# Reading a Nanobody Interface with a YceI-like Protein

The target is a lipid/polyisoprenoid-binding YceI-like domain-containing protein from Sphingobacterium: MKTLFITCLALCVSHITLAQEAVNFKLNPEIGKLLRFNMFMKTDIDGPKSVIMDMNMKMEMLPAKKENENFTIENIIKTIKADINAEMMTVSYNSEEESTDETTKMIGEQLSRIINKKISSIVSEKGKTIDVNLPTSFVAQGFDASSFSKMSPTFPDNEVTPGESWESITEVNENPLFSTIEMTSTFLEENDEGYVIDIQGKMLHSSGEEIGTMKGSYTLDKQTHFTVASAIKTTIEVQGSTIISDVEMTVD

The starting binder is a nanobody (VHH) of 123 residues: DVQLVESGGGLVQPGGSLRLSCAASGRTDFLYAMGWFRQAPGKEREFIGAIRLKSGITYYALSEKGRFTISRDNSKNTLYLQMNSLRPEDTAVYYCAAGLLPIVPLEDAYHYWGQGTLVTVSS

Here is the predicted structure of the unmutated complex.
């Protein structure tokens, strides 16, 4: 009698605890509040020639308005620092400094065309990118609108508890290597810095061939569910070359 | 696994025009860009310009003043360099290159190279 009652009470407490951990992920930024990000990108290409590129970008993000359940998000690249180490050359570019050699000037000319240019995106409250309005300078440089849609994970329509997963598909244009990313996202935990979402993805060529993987995490603000930090590693193998890209993003 | 073959080089008079071709074969579906470089006698190889293969957007060296035009025939995987108002200082070996990187002006971003075609502008 007494033992059965204690066991039943313990089971009830466990179920209550699990229900209290569920989260309905929805973007809820403060309209008009400017956010500043730092983005660090390292790309390591190991093939017939080896190239290592390190990029540091300071960016601004503004949730400019809300219409129904959709947000207009404005992004601007403010500064770029790029270090390129290749077999025949080393380049150090800084957008805040004047370039002194011709190779650095050529790279700076290309990169300067995207600095201080506003990118406008329409994003659903579930993190799905509905539309991206790239400036002409970005389109002229061959930038892919889908690259800017990965600053937030896509959320499921249902509540989730830690340990639950969901799947999403992203289409990619302007990249010759892959056209589709199939992603599995997992709500890992709530910690002092936010909600942690794990991601694992497959990168598919237009033929359907898997040519790479993506893995990493997002840390989301507990109030807004905006990304405050992310770290994503991409590995692509094609034609005897290996391309490894590590991208980290942090809010100031 | 990508092969590049240049053609169309030769002797031309100052003020003349010449069109170079670069035929690409093999696994070209992963290439990001194709470009043109040249090397004059006793000088380092220099970037002329490039094209992004999917978008068709072209890039030219900062010193380029519009005498040269890069184009592509998508159906034939052929890159062209149209050179007009040629000068004796344009005498060089012209190289076609192709690469996997989005940064097109860097020589080291180009993993595949043709053997080159000689252009001589006689004075």
């Amino acid at each position: 009698m007494k033992t059965l009652f204690i066991t039943c009470l313990a089971l009830c407490v466990s179920h209550i605890t699990l229900a209290q951990e569920a989260v309905n992920f929805k973007l809820n930024p403060e309209i008009g509040k400017l956010l500043r990000f730092n983005m660090f990108m390292k790309t390591d290409i190991d093939g017939p020639k080896s190239v290592i590129m390190d990029m540091n970008m300071k960016m601004e993000m503004l949730p400019a308005k809300k219409e129904n359940e959709n947000f207009t998000i404005e992004n601007i690249i403010k500064t770029i620092k790029a270090d390129i180490n290749a077999e025949m050359m080393t380049v150090s570019y800084n957008s805040e400094e004047e370039s002194t050699d011709e190779t650095t000037k050529m790279i700076g000319e290309q990169l300067s065309r995207i600095i201080n240019k506003k990118i406008s995106s329409i994003v659903s409250e579930k993190g799905k990118t509905i539309d991206v309005n790239l400036p002409t300078s970005f389109v002229a440089q061959g930038f892919d609108a889908s690259s800017f849609s990965k600053m937030s994970p896509t959320f499921p329509d249902n509540e989730v508890t830690p340990g639950e997963s969901w799947e999403s598909i992203t289409e990619v244009n302007e990249n010759p290597l892959f056209s589709t990313i199939e992603m599995t996202s997992t709500f890992l935990e709530e910690n002092d810095e936010g909600y942690v979402i794990d991601i694992q993805g497959k990168m598919l060529h237009s033929s359907g061939e898997e040519i790479g993987t993506m893995k990493g995490s997002y840390t989301l603000d507990k109030q807004t569910h905006f990304t405050v930090a992310s770290a994503i590693k991409t590995t692509i193998e094609v034609q005897g070359s290996t391309i490894i890209s590590d991208v980290e993003m942090t809010v100031d | 696994d990508v092969q590049l073959v240049e053609s169309g080089g030769g002797l031309v008079q100052p003020g003349g025009s010449l069109r170079l071709s670069c035929a690409a074969s093999g696994r070209t579906d992963f290439l990001y860009a194709m470009g043109w470089f040249r090397q004059a006698p006793g000088k380092e190889r220099e970037f002329i310009g490039a094209i992004r293969l999917k978008s068709g957007i072209t890039y030219y060296a900062l010193s380029e003043k519009g005498r040269f035009t890069i184009s592509r025939d998508n159906s034939k995987n052929t890159l062209y360099l149209q050179m007009n108002s040629l000068r004796p200082e344009d005498t060089a070996v012209y190289y076609c290159a192709a690469g996997l990187l989005p940064i097109v002006p860097l020589e080291d971003a180009y993993h595949y190279w043709g053997q080159g075609t000689l252009v001589t502008v006689s004075s």

The site on the target combines nonpolar strand residues such as Ile45, Met53 and Ile243, helical stretches around Gln110 and Ala140, and loops carrying Lys49, Glu174 and Glu209. Numbering runs sequentially along each chain and follows no antibody scheme, including in the nanobody's recognition loops, CDR1, CDR2 and CDR3.

All structures and effects on binding described here are computed predictions, not laboratory measurements. Each design makes one swap in the template, meaning the best design so far, and is compared with it. The first template is the starting nanobody, which cannot be placed on the target with confidence.

## CDR2 and CDR1 at the target surface

Is binding impaired by R52W? Not at all; it is predicted to be greatly enhanced. With arginine at this CDR2 position there is no reliable pose from which to read contacts. With tryptophan the nanobody settles into place, its new ring lying against the target's Gln110, Ala140 and Gln141. A broad, largely nonpolar ring probably suits this uncharged patch better than a flexible, charged chain does. This design becomes the template.

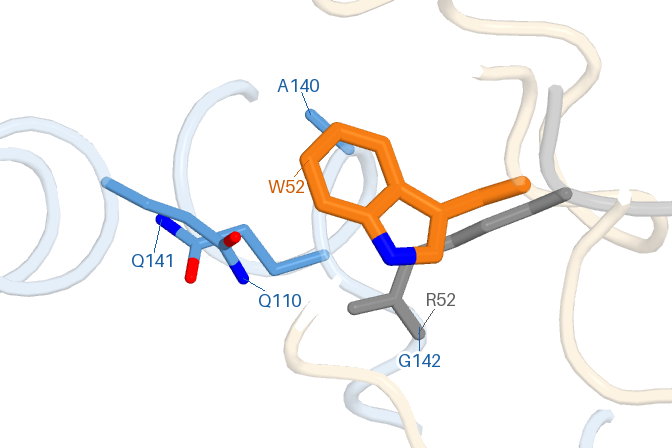
R52W is shown with the old side chain in gray, the new one in orange, and target residues Gln110, Ala140, Gln141 and Gly142 in blue. Here and below, any dashes link polar atoms that lie close in one sampled model; the text follows the consensus of the predictions, so the two can differ.

Should D29E be considered a gain-of-binding variant? No, it loses binding in the prediction. Asp29 in CDR1 rests against the target's His205 and forms a hydrogen bond with it, whereas Glu29 only grazes His205 and Pro176 of the target. The charge is unchanged, so the likely difficulty is reach: the extra methylene may carry the carboxylate past its partner. The template keeps Asp29.

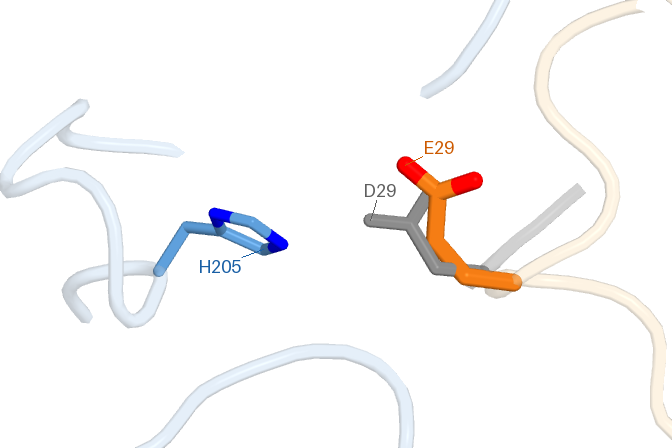
D29E is shown beside the target's His205.

Is K54T likely to be harmful to binding? Yes, it is predicted to be very harmful. Lys54 in CDR2 hydrogen-bonds to the backbone of the target's Asn173 and lies along Glu174. With threonine, the nanobody has no dependable placement. A short, branched side chain presumably cannot span the distance to this loop, and it offers no positive charge to the acidic residue there. Lys54 stays.

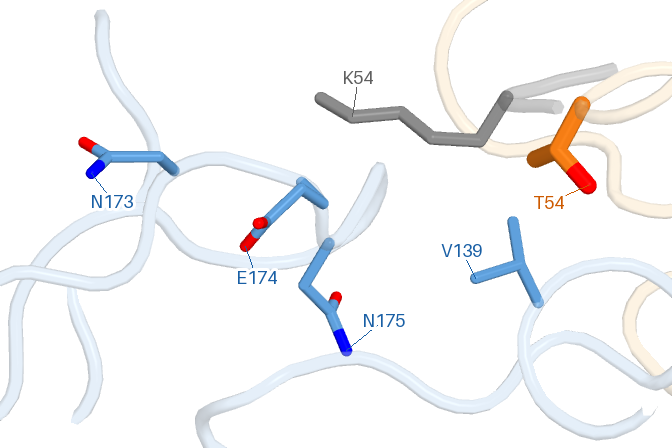
K54T is shown with target residues Val139, Asn173, Glu174 and Asn175.

## CDR3 and the start of CDR1

Would I103Q tighten or loosen the grip on the target? Loosen it, according to the prediction. Ile103 in CDR3 sits against the target's Ile107, while Gln103 meets the target's Met53 instead. Nearby, contact with the target's Gln141 passes from the binder's Trp52 to its Pro102. Isoleucine and methionine offer little to a polar amide, so a hydrocarbon side chain is probably the better match here. The template retains Ile103.

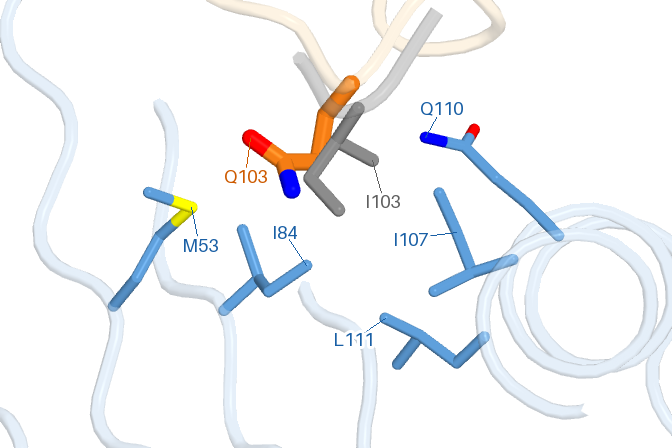
I103Q is shown among target residues Met53, Ile84, Ile107, Gln110 and Leu111.

Is binding impaired by R27H? Yes, modelled binding is impaired. Arg27 in CDR1 forms a salt bridge with the target's Glu209; His27 lacks it and leans on the target's Gln239. The binder also loses the hydrogen bond from Asp29 to target His205 and the contact from Leu62 to target Lys105. Histidine is shorter than arginine and mostly neutral, which likely makes it a poor partner for the glutamate. Arg27 is kept.

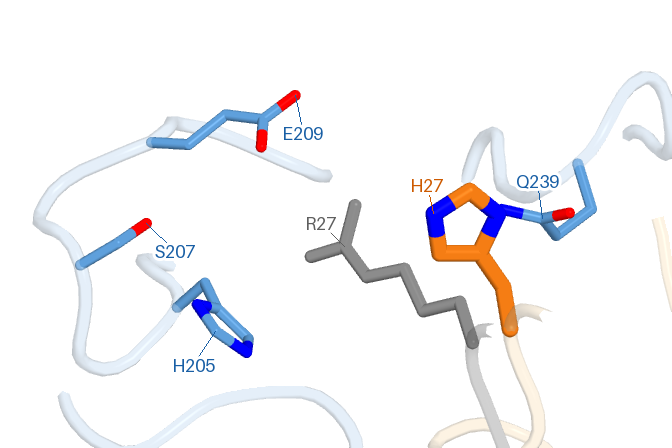
R27H is shown with target residues His205, Ser207, Glu209 and Gln239.

Should Y110E be considered a gain-of-binding variant? No, a large loss of binding is predicted. The binder's Tyr110, in CDR3, only brushes the target's Lys49, yet with glutamate the complex can no longer be modelled confidently. So faint a contact does not explain the result. The ring may help hold CDR3 in shape, though that is conjecture. The template is unchanged.

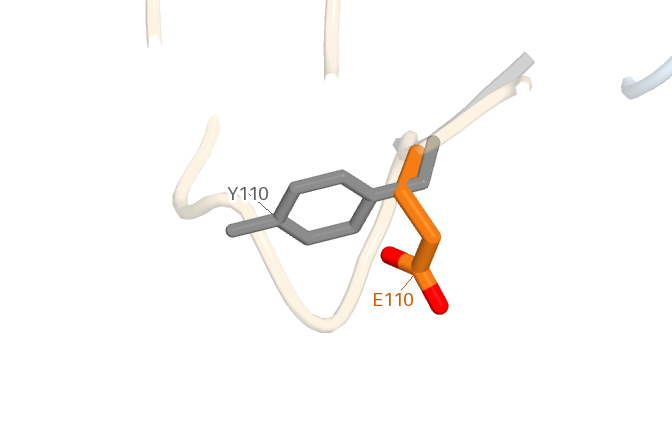
Y110E is shown on the binder, with no target residue near enough to be drawn.

## CDR2 against the helices and the Asn173 loop

Is W52F likely to be harmful to binding? No, it is predicted to be about neutral. Phe52 keeps tryptophan's contacts with the target's Ala140 and Gln141, although it no longer reaches Gln110. The smaller nonpolar ring appears to supply most of what this patch needs. With no clear advantage to the swap, Trp52 remains in the template.

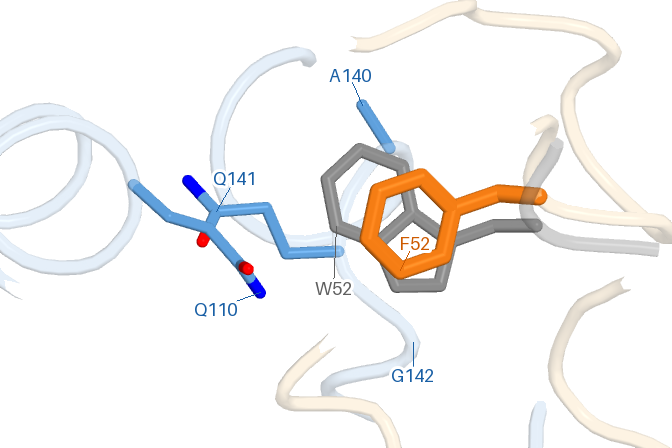
W52F is shown against target residues Gln110, Ala140, Gln141 and Gly142.

Would W52Q tighten or loosen the grip? It is expected to loosen it. Gln52 hydrogen-bonds to the backbone of the target's Val139 but gives up the ring's contacts with Gln110, Ala140 and Gln141. The binder's Tyr59 also loses its hold on target Glu109 and Arg113, and its Pro102 trades a backbone hydrogen bond to target Gln110 for contact with Gly142.

Farther along CDR3, Glu107 gains a salt bridge with the target's Lys49, while Asp108 comes close to the like charge of the target's Glu87. The new polar bonds apparently do not repay the lost ring and the wider rearrangement. The swap is dropped.

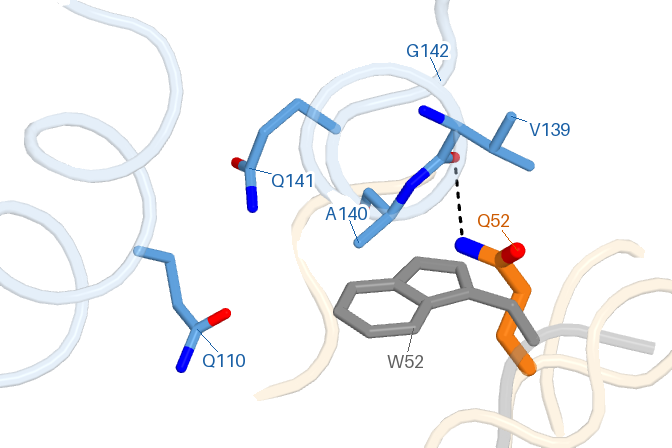
W52Q is shown with target residues Gln110, Val139, Ala140, Gln141 and Gly142.

Is binding impaired by K54Y? Yes, severely so in the prediction. Where lysine reaches the backbone of the target's Asn173 and rests on Glu174, tyrosine leaves the nanobody without a trustworthy pose. Small threonine and large tyrosine both fare badly, which suggests that size alone is not the issue and that this loop prefers a slender chain with a positive tip. Lys54 stays again.

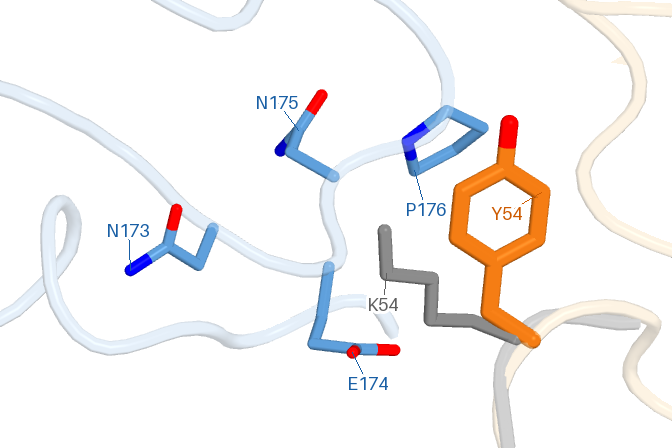
K54Y is shown beside target residues Asn173, Glu174, Asn175 and Pro176.

## CDR1 and CDR3 along the strands

Should F30N be considered a gain-of-binding variant? No, computed binding falls. Phe30 in CDR1 nestles among the target's Leu177, His205, Ile211 and Val238. Asn30 retains only Leu177 and Val238, and the binder's Tyr112 loses its hydrogen bond to the backbone of target Gln239. In exchange, the binder's Lys54 bonds to the backbone of target Glu174, and its Tyr59 settles against target Glu109. A small amide probably covers the mostly hydrophobic patch too poorly for those gains to compensate. The template keeps Phe30.

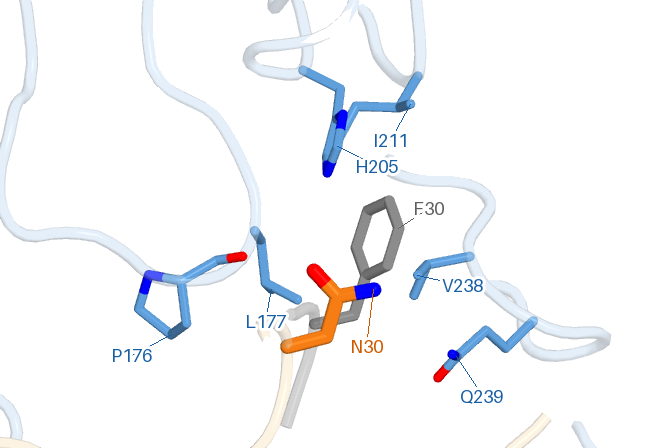
F30N is shown among target residues Pro176, Leu177, His205, Ile211, Val238 and Gln239.

Is H111Q likely to be harmful to binding? No, it is predicted to be highly beneficial. His111 in CDR3 only skims the target's Ile45, Pro48, Lys49 and Ser241. Gln111 makes firmer contact with Ile45, and the binder's Leu100 now meets that residue too. In CDR2, Lys54 gains a salt bridge with target Asp144 and a hydrogen bond to the backbone of target Glu174.

Some contacts lapse: the binder's Phe30, Tyr32 and Leu106 part from the target's His205, Pro176 and Met89, respectively. Flexible glutamine may fit where a rigid ring sits awkwardly, letting the whole nanobody seat itself better. This design, R52W/H111Q, becomes the template.

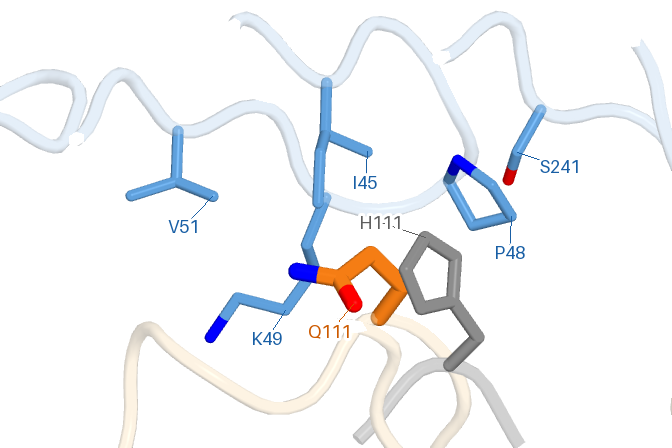
H111Q is shown with target residues Ile45, Pro48, Lys49, Val51 and Ser241.

Would R27T tighten or loosen the grip? Loosen it greatly, by prediction. In this template Arg27 pairs with the target's Glu209, lies against Gln239 and hydrogen-bonds to that glutamine through its own backbone. Thr27 still touches Gln239 but loses both polar links. The binder's Phe30, Tyr32 and Leu106 regain their earlier contacts, while its Lys54 loses the bridge to target Asp144 and its Ser55 lets go of target Ala140. As with histidine, the likely shortcoming is the lack of a long, positive side chain to reach Glu209. Arg27 is retained.

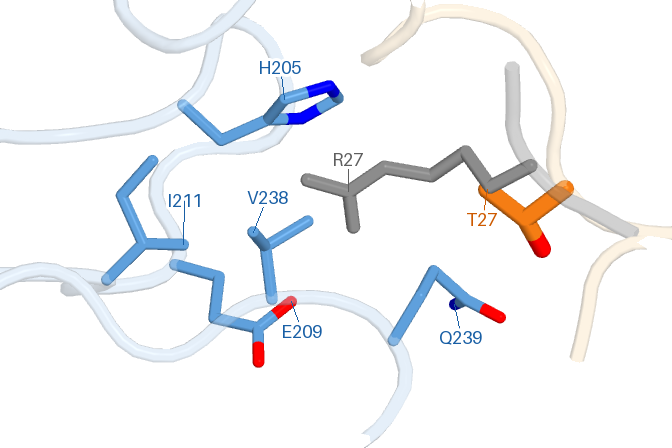
R27T is shown with target residues His205, Glu209, Ile211, Val238 and Gln239.

## The target surfaces around Ala140 and Ile45

Is binding impaired by I57S? No, modelled binding is enhanced. Ile57 and Ser57, in CDR2, both rest against the target's Ala140, so the contacts do not explain the gain. One possibility is that a small, polar side chain is easier to accommodate here than a branched hydrophobic one. The swap is carried forward, making the template R52W/I57S/H111Q.

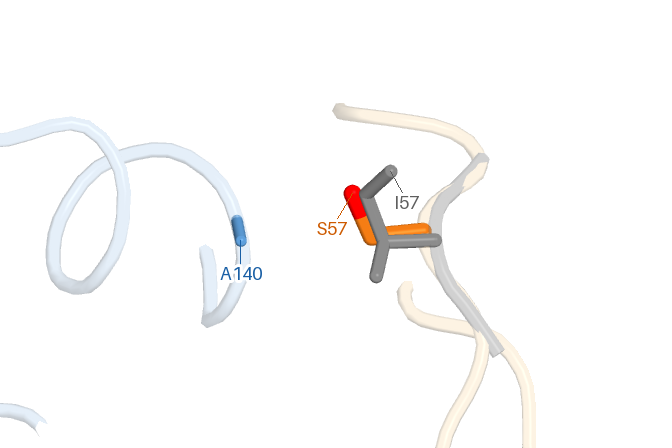
I57S is shown beside the target's Ala140.

Should W52Y be considered a gain-of-binding variant? No, it is predicted to lose a great deal of binding. Tyr52 hydrogen-bonds to the target's Gln110 and stays against Gln141, but lacks tryptophan's contact with Ala140. The binder's Phe47 separates from target Met106, and its Leu101 and Ile103 from target Met53, although its Glu107 gains a salt bridge with target Lys49.

Since phenylalanine is tolerated, albeit in an earlier template, suspicion falls on the hydroxyl group. Satisfying it may shift the nanobody at the expense of hydrophobic contacts elsewhere. Trp52 stays.

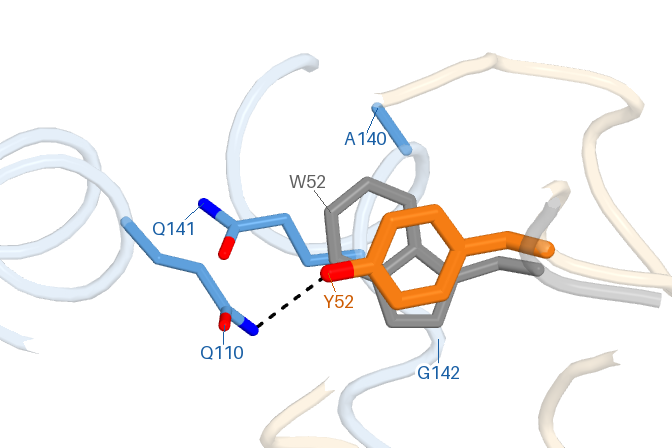
W52Y is shown against target residues Gln110, Ala140, Gln141 and Gly142.

Is L100M likely to be harmful to binding? No, the prediction is roughly neutral. Leucine and methionine at this CDR3 position both lie against the target's Ile45 and Ile243. These strand residues seem to accept either shape of medium-sized hydrophobic side chain. The template keeps Leu100.

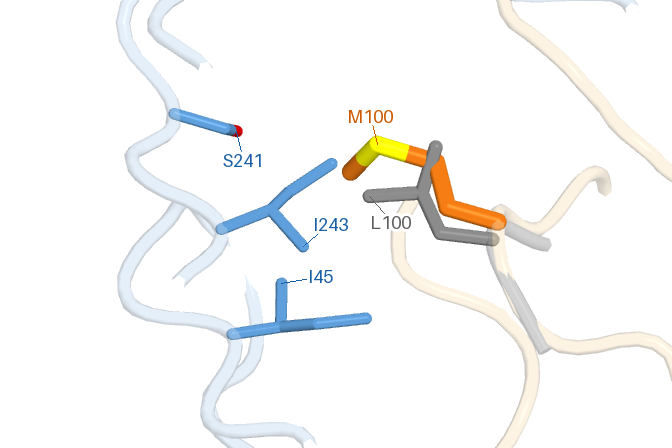
L100M is shown with target residues Ile45, Ser241 and Ile243.

Would S57Y tighten or loosen the grip? The computed grip loosens. Tyr57 keeps serine's contact with the target's Ala140 and extends to Thr136. In CDR3, however, Leu100 loses the target's Ile45 and Leu101 loses the target's Thr43. Serine outranks both isoleucine and tyrosine, suggesting that bulk is unhelpful here even when it adds local contact. Ser57 is kept.

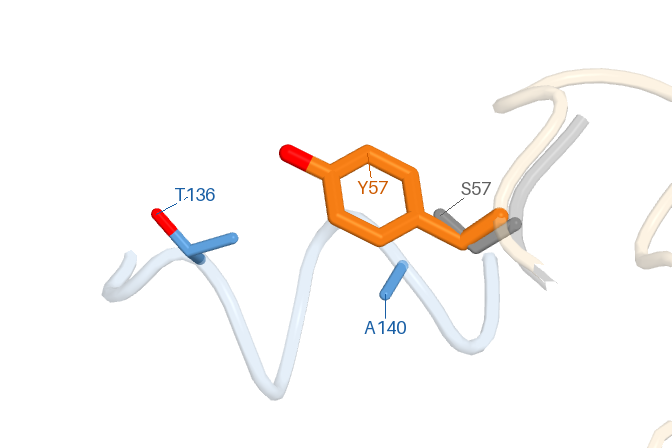
S57Y is shown beside target residues Thr136 and Ala140.

## The whole interface

The best design overall is R52W/I57S/H111Q, which ranks far above the start and has a confidently predicted interface.

Its sequence is: DVQLVESGGGLVQPGGSLRLSCAASGRTDFLYAMGWFRQAPGKEREFIGAIWLKSGSTYYALSEKGRFTISRDNSKNTLYLQMNSLRPEDTAVYYCAAGLLPIVPLEDAYQYWGQGTLVTVSS

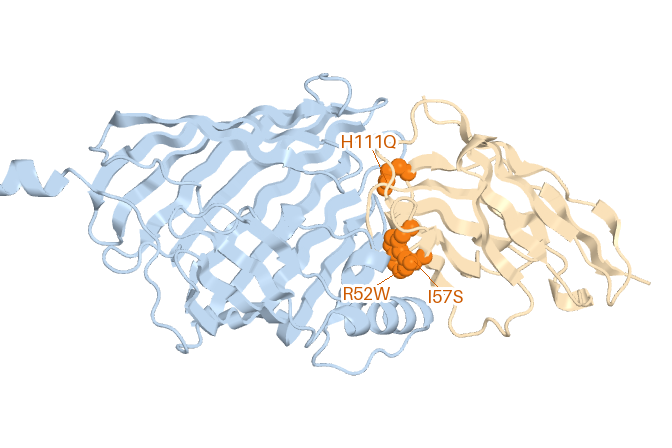
The whole final complex is shown with the target in pale blue, the binder in pale orange, and the side chains that differ from the start as orange spheres.

## What the target wants from a binder

In CDR3, the predictions favor hydrophobic side chains against the target's nonpolar residues. Leucine or methionine serves at binder position 100, and isoleucine is preferred to glutamine at 103, where it meets target Met53, Ile107 and Leu111. Glutamine is strongly preferred to histidine at binder position 111, beside target Ile45. The binder's Tyr110 is worth keeping despite its scant contact. Its Leu101, Pro105 and Leu106 add nonpolar contacts, and the backbones of its Pro102 and Val104 bond to target Gln110, though no swap tests these positions.

In CDR2, the predictions favor tryptophan or phenylalanine at 52 against target Ala140 and Gln141, lysine at 54 beside target Glu174, and a small residue such as serine at 57. In CDR1, they favor arginine at 27 for target Glu209, aspartate at 29 for target His205, and phenylalanine at 30 against target Leu177 and Val238.

They disfavor removing the positive side chains at binder positions 27 and 54, lengthening the acid at 29, placing amides at 30, 52 or 103, adding bulk at 57, and putting glutamate at 110. Arginine and tyrosine are also poor choices at 52. A new local contact or hydrogen bond can accompany weaker predicted binding, so each swap is best judged across the whole interface.